# Mutating a minibinder against a 2'-5' RNA ligase

Target, the 2'-5' RNA ligase of Cnuella takakiae: MYYIAHVLPPELDTPIQRIKEDLHQRFGCAVGLKSPAHITLLPPFWLAPDKEPLLRSDLKQLAARIAPFPLHTKGFDSFGKRTFFVALEDSAALQQLKVQADDLFTGNPAFGLKKEVRPFHPHVTLATRDIKPSDFVAAWNLYQDQQLVDTWQANTVSLLRHNGRKWDVVATEGFGGS

Starting minibinder, 76 residues: MKAIDYLKKIKKKHPDFTIEYEGKTYTVEEVEKMSEDEQLEAMFNFPVLSKEGEELKQALFQALYDEYGEDELISL

Folding the sequences together gives this model.
């Protein structure tokens, strides 16, 4: 299994992993620790492993078309009481990265991928699936006023692969003109 | 359509179809009796045993994504 994402740089990943570890210690939320801090561009899909070199080639092509751009966090938010996440300020550049990623990967007949029809709601997941509704309220009250590094340059795109236990970053490509 | 209903369609075409999960083999009927979380994990982790199985796995993953969304699948 694979997905395609912008993986956050270490200065953002470190504090985000601390939040995930704290949610694990306080509420038993473990599943968020299965991945690095990321913004999903293409959601999980299955592809035969012998096609991974084609994914890596297209990832390089995508990165070459994108110039680095700033991203800003907008505090914490949720999808219902199911998913707790770091919200992002609107970014036209992030929207264009999503559009170009969709066009490139779904346009390659080797992958058999369908174009996403759902609205793009970029976010950085902290906990999902294993957060109880009552624990969500407690987590919200704990974190809504917490400070976080809220600005960075998005300068990479990555391919992630599931190893049967968690997601590994198996390729990272730098944006053009970086 | 729910991913479990898609799994039942796969079994009609492939009567010997089973799911291997955590070193155990399950029928579709046994997966139907699992909790929703166990069903999701079993369908996510089942092995591909043939080239025809690749197309079936890819289609099942599309059904899982349509039902559960990206965050649920990344959490597995």
């Amino acid at each position: 299994m694979y997905y395609i994402a912008h993986v956050l740089p270490p200065e953002l990943d470190t504090p985000i992993q601390r939040i995930k570890e704290d949610l694990h210690q306080r509420f038993g939320c473990a599943v968020g620790l299965k991945s690095p801090a990321h913004i999903t561009l293409l959601p999980p899909f299955w592809l035969a492993p012998d096609k991974e070199p084609l994914l890596r080639s297209d990832l390089k092509q995508l990165a070459a078309r994108i110039a680095p751009f700033p991203l800003h966090t907008k505090g914490f938010d949720s999808f219902g009481k199911r998913t707790f996440f770091v919200a992002l300020e609107d970014s036209a550049a992030l929207q264009q990265l999503k559009v170009q990623a969709d066009d490139l990967f779904t346009g390659n007949p080797a992958f058999g991928l369908k174009k996403e029809v759902r609205p793009f709601h970029p976010h950085v997941t902290l906990a999902t699936r294993d957060i109880k509704p009552s624990d969500f309220v407690a987590a919200w009250n704990l974190y809504q006023d917490q400070q976080l590094v809220d600005t960075w340059q998005a300068n990479t795109v990555s391919l992630l692969r599931h190893n049967g236990r968690k997601w590994d970053v198996v390729a990272t490509e730098g944006f053009g003109g970086s | 359509m729910k991913a479990i209903d898609y799994l039942k369609k796969i079994k009609k075409k492939h009567p010997d179809f089973t799911i291997e999960y955590e070193g155990k083999t399950y029928t579709v009927e046994e997966v139907e009796k699992m909790s929703e979380d166990e069903q999701l994990e079993a369908m996510f982790n089942f092995p591909v045993l043939s080239k025809e199985g690749e197309e079936l796995k890819q289609a099942l993953f599309q059904a899982l994504y349509d039902e559960y969304g990206e965050d649920e699948l990344i959490s597995l």

The binder's third and fourth helices lay against target Met1, Trp46 and their neighbors. Its fifth helix and tail reached strand residues including Tyr3, Thr40 and Thr125, with Arg82 and Arg129 nearby. All structures and binding effects here were computed, not measured.

## Trial 1: p.Asn45Phe/p.Pro47Val

In the binder's third helix, Asn45 only grazed target Gly164, and Pro47 made no lasting contact. Together, the mutations were predicted to improve binding, and this variant became the incumbent.

Phe45 packed on target His162, and Val47 on Met1 and Trp46. The added hydrophobic contact probably helped, as might removing a helical proline.

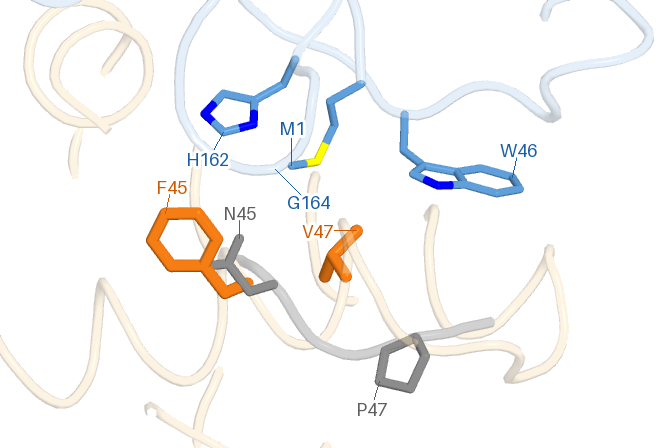
Binder p.Asn45Phe/p.Pro47Val near target Met1, Trp46, His162 and Gly164, with old side chains gray, new ones orange and target residues blue. In every panel, a dashed line is a polar contact in that particular model; the description keeps to bonds found in a majority of the models.

## Trial 2: p.Glu70Trp/p.Leu76Val

Binder Glu70, in the fifth helix, rested on target Thr40, while terminal Leu76 lay against Arg129 and hydrogen-bonded through its backbone to His162. Swapping in this pair left a far weaker predicted binder.

Trp70 lay against target Glu116 and Arg118, and Val76 moved to Tyr3, His38, Pro44 and Trp167. The bulky indole may have forced the tail to rearrange.

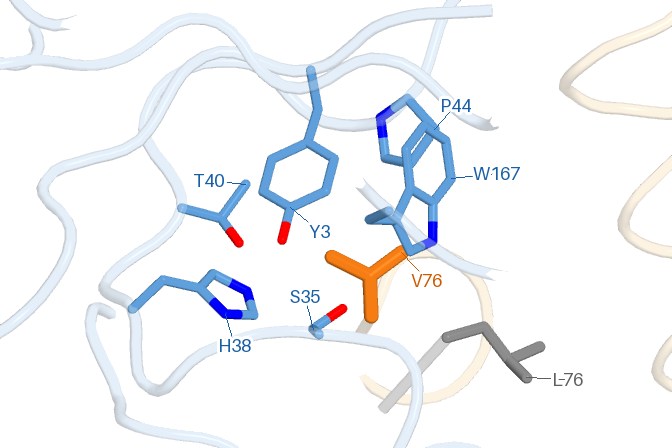
Binder p.Leu76Val near target Tyr3, His38, Pro44 and Trp167, with the old binder overlaid on the new pose.

## Trial 3: p.Glu41Met/p.Phe45Leu

Binder Glu41, in the third helix, formed a salt bridge with target Arg129, and Phe45 packed on His162. Once both were mutated, the modelled interaction persisted about unaltered, so the incumbent stayed.

Met41 found no steady partner, and Leu45 settled on target Gly164. Apparently, neither that salt bridge nor an aromatic ring at 45 was essential.

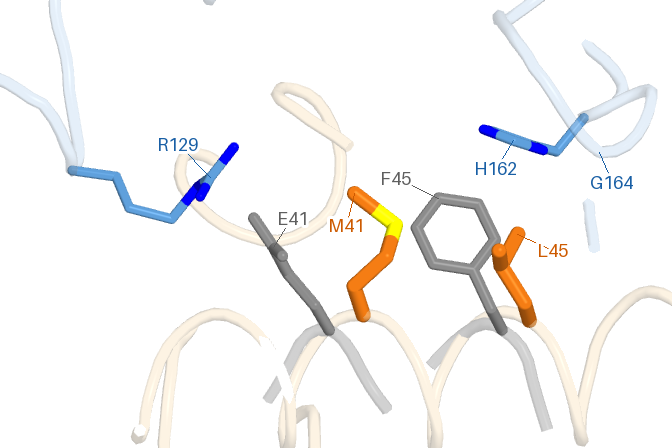
Binder p.Glu41Met/p.Phe45Leu with target Arg129, His162 and Gly164.

## Trial 4: p.Leu49Asn/p.Ile74Arg

Binder Leu49 merely brushed target Gly164, while Ile74, in the fifth helix, nestled among Tyr3, Thr40 and Pro44. The predicted outcome, relative to the incumbent, was a large loss.

Asn49 remained peripheral. Arg74 kept isoleucine's contacts and added hydrogen bonds to target His38 and Thr40, but these perhaps could not repay the cost of placing a charge in a partly hydrophobic pocket.

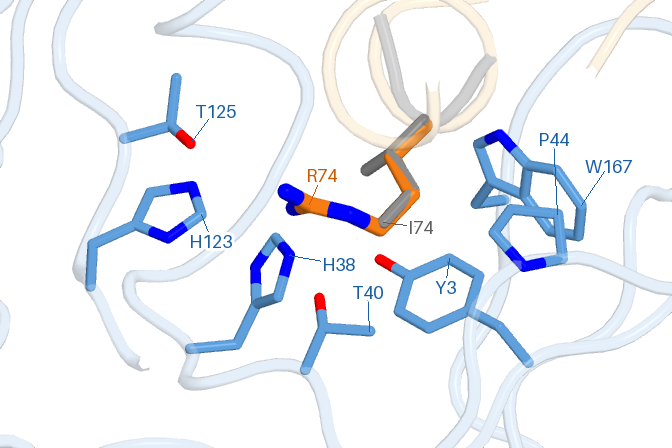
Binder p.Ile74Arg among target Tyr3, His38, Thr40 and Pro44.

## Trial 5: p.Phe45Val/p.Ser75Asn

Binder Phe45 leaned on target His162, while Ser75 touched Val31 and hydrogen-bonded to Arg129 through side chain and backbone. These mutations made the design bind worse in the prediction.

Val45 hardly reached target Gly164, and Asn75 traded the Arg129 bonds for one to Ser35. Reduced packing or lost hydrogen bonds could each explain the decline.

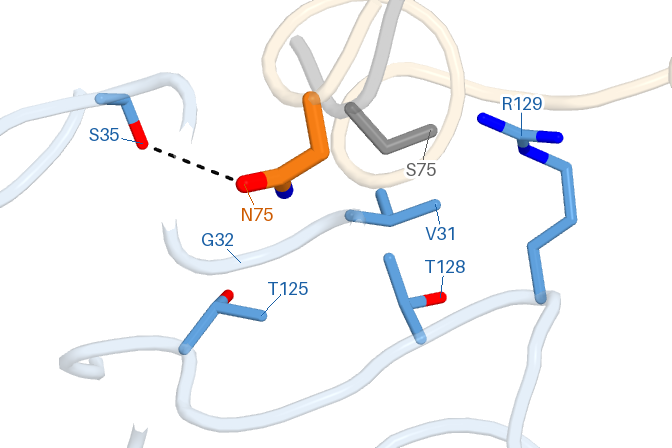
Binder p.Ser75Asn near target Val31, Ser35, Thr128 and Arg129.

## Trial 6: p.Val47Trp/p.Leu76Asp

Binder Val47 sat against target Met1 and Trp46, and Leu76 against Arg129. With these substitutions, the binder was expected to be far weaker.

No reliable binding arrangement emerged, leaving no new contacts to interpret. Tryptophan may have been too large for valine's space.

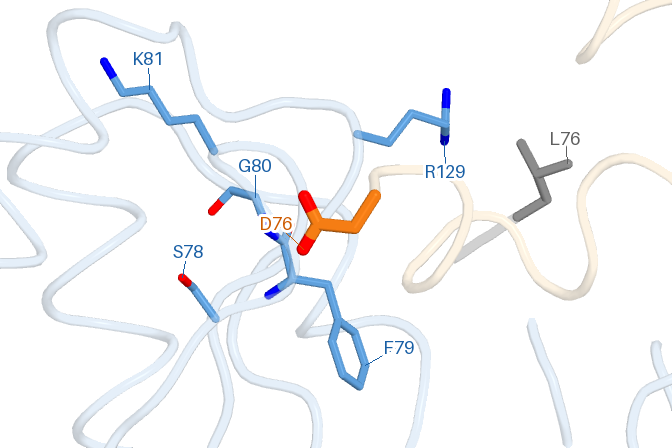
Binder p.Leu76Asp, overlaid on the earlier pose, near target Phe79, Lys81 and Arg129.

## Trial 7: p.Val47Leu/p.Leu76Asp

The same binder positions changed, Val47 beside target Met1 and Trp46, and Leu76 beside Arg129. Once this pair was introduced, the predicted interaction weakened.

Leu47 retained both partners, and Asp76 formed a salt bridge with target Arg129, while binder Phe44 lost its packing on Trp167. The milder decline than in trial 6 showed that, alongside Asp76, leucine was better tolerated than tryptophan.

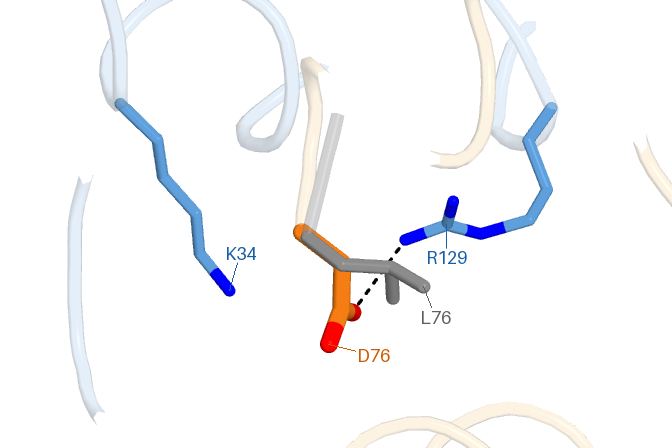
Binder p.Leu76Asp with target Lys34 and Arg129.

## Trial 8: p.Asp66Glu/p.Asp71Asn

Binder Asp66, in the fourth helix, paired with target Arg118. Asp71, in the fifth, hydrogen-bonded to His123 and Thr125 and packed on Thr83 and Thr128. The computed outcome against the incumbent was a large loss.

Glu66 held no steady contact, and Asn71 only skimmed target Phe79 and Thr83. Although both mutations were conservative, these polar interactions probably depended on exact reach and charge.

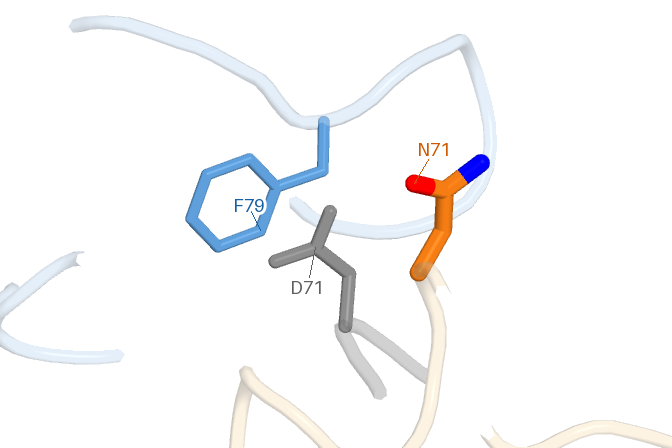
Binder p.Asp71Asn near target Phe79, with the old binder overlaid on the new pose.

## Trial 9: p.Glu54Ser/p.Phe61Lys

In the binder's fourth helix, Glu54 touched target Trp46 and Ala48, near the like-charged Asp50. Phe61 covered target Met1, Pro44, Phe45 and Trp46. The pair was predicted to make binding far worse.

The binder adopted a different pose, with neither new residue in steady contact. A charged lysine plausibly suited this hydrophobic patch poorly.

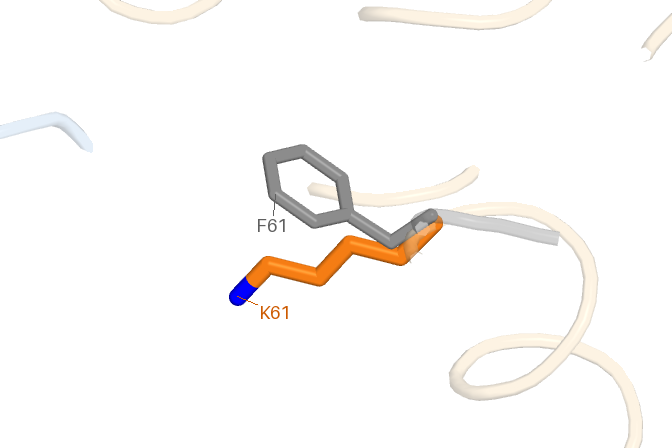
Binder p.Phe61Lys, with the old binder overlaid on the new pose.

## Trial 10: p.Gln58Asp/p.Leu73Val

Binder Gln58, in the fourth helix, packed on target Trp46, and Leu73, in the fifth, on Pro44. Swapping in these shorter residues left a much weaker predicted binder.

The complex could not be modelled with confidence. Both replacements may have fallen short of their partners, and both favor helices less.

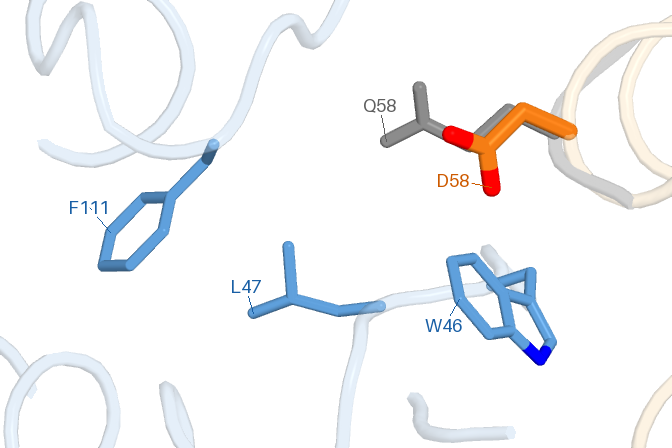
Binder p.Gln58Asp, overlaid on the earlier pose, near target Trp46, Leu47 and Phe111.

## Trial 11: p.Leu73Arg/p.Ser75Thr

Binder Leu73 rested on target Pro44, while Ser75 contacted Val31 and hydrogen-bonded to Arg129. With both mutations introduced, the modelled interaction weakened sharply.

The binder's placement was uncertain. Arginine may have disrupted nonpolar packing, or threonine's extra methyl may have crowded the tail.

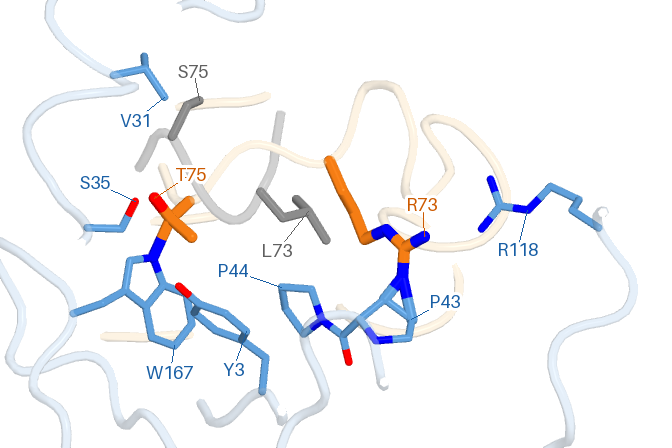
Binder p.Leu73Arg/p.Ser75Thr with target Val31, Ser35, Pro44 and Arg118.

## Trial 12: p.Val47Gly/p.Phe61Asn

Binder Val47 and Phe61 both packed on target Met1 and Trp46, with Phe61 also reaching Pro44 and Phe45. Compared with the incumbent, the predicted result was a large loss.

No dependable pose was found. Removing one side chain and making the other polar probably stripped this patch of its hydrophobic cover.

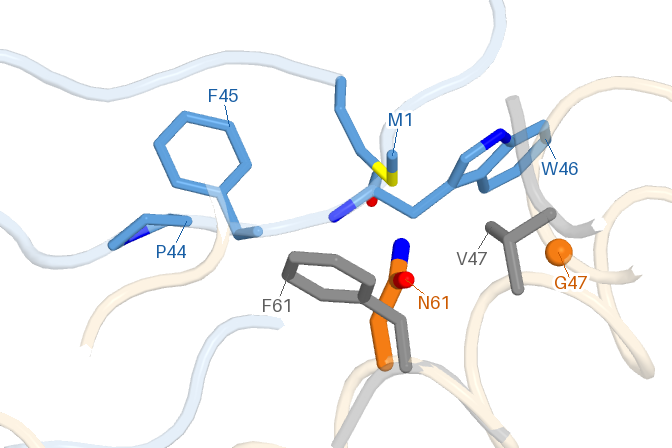
Binder p.Val47Gly/p.Phe61Asn, overlaid on the earlier pose, near target Met1, Pro44, Phe45 and Trp46.

## Trial 13: p.Phe44Leu/p.Glu70His

Binder Phe44, in the third helix, spanned target Met1, His162 and Trp167, while Glu70 lay on Thr40. The mutations made predicted binding far worse.

Leu44 kept only target Met1. His70 left Thr40, packing on Pro43 and hydrogen-bonding to Glu116 and Arg118. As in trial 2, a ring at 70 pointed elsewhere, though the lost aromatic packing at 44 could equally have been responsible.

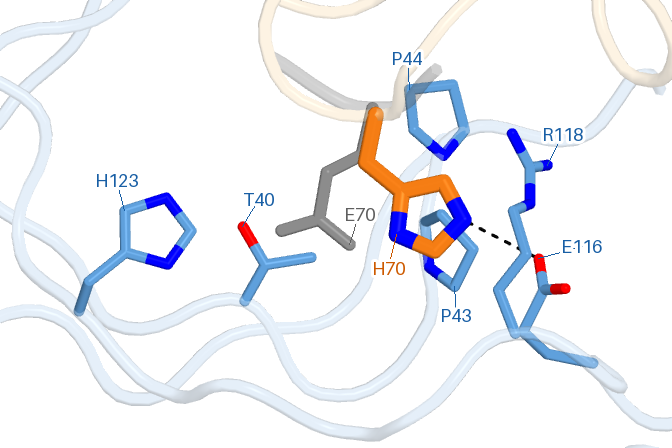
Binder p.Glu70His among target Thr40, Pro43, Glu116 and Arg118.

## Trial 14: p.Glu41Lys/p.Glu54Lys

Binder Glu41 paired with target Arg129, and Glu54 packed on Trp46 and Ala48 near Asp50. Reversing both charges left an about equally good binder in the prediction, and the incumbent stayed.

Lys41 brought a like charge near target Arg129, while Lys54 kept its packing and removed the like-charge pairing with Asp50. Either the effects cancelled or neither charge mattered much.

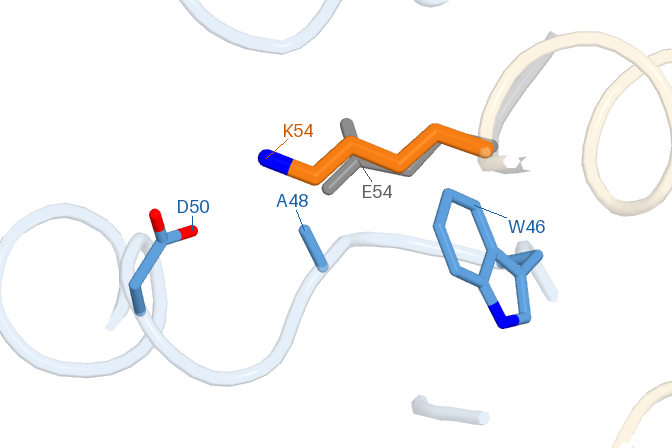
Binder p.Glu54Lys with target Trp46, Ala48 and Asp50.

## Trial 15: p.Glu41Ala/p.Phe61Ala

Binder Glu41 bridged to target Arg129, and Phe61 packed on Met1, Pro44, Phe45 and Trp46. Once both became alanine, the predicted interaction strengthened, and this variant became the incumbent.

Ala41 had no steady contact, and Ala61 kept only target Met1 and Trp46. Binder Gln62 gained packing on Lys114, and Glu70 a hydrogen bond to Thr40. Unlike lysine or asparagine, alanine kept position 61 nonpolar, and its small size may have let the helices settle, although the contacts did not clearly explain the gain.

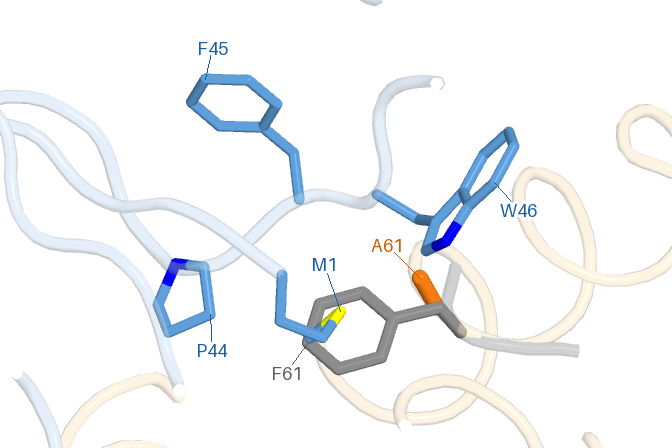
Binder p.Phe61Ala with target Met1, Pro44, Phe45 and Trp46.

## The final design

The best design, from trial 15, carried p.Glu41Ala/p.Asn45Phe/p.Pro47Val/p.Phe61Ala. It was predicted to bind far better than the start, with a confidently modelled interface.

Final sequence: MKAIDYLKKIKKKHPDFTIEYEGKTYTVEEVEKMSEDEQLAAMFFFVVLSKEGEELKQALAQALYDEYGEDELISL

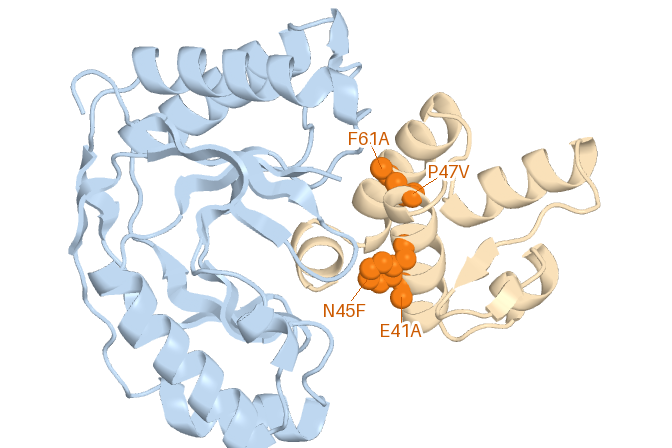
The final complex, with the target pale blue, the binder pale orange and side chains differing from the start as orange spheres.

## What this target wants

Because mutations came in pairs, preferences at single positions remained inferences. Around target Met1, Trp46, His162 and Trp167, the predictions favored nonpolar binder residues: phenylalanine at 44, phenylalanine or leucine at 45, valine at 47 and alanine at 61. Gln58 was best retained, and Tyr65, never mutated, contacted target Pro43, Glu116 and Arg118.

Toward the tail, the predictions favored the original chemistry: Asp66 beside target Arg118, Glu70 at Thr40, Asp71 bonded to His123 and Thr125, hydrophobic Leu73 and Ile74 on Pro44, and Ser75 and Leu76 against Arg129. Binder position 41 tolerated varied side chains, and 54 accepted lysine when 41 also carried it.

The predictions argued against polar residues at 61, tryptophan or glycine at 47, rings at 70 and arginine at 73 or 74. Every variant that altered the fifth helix or tail was predicted to bind worse, even when it added a hydrogen bond or salt bridge.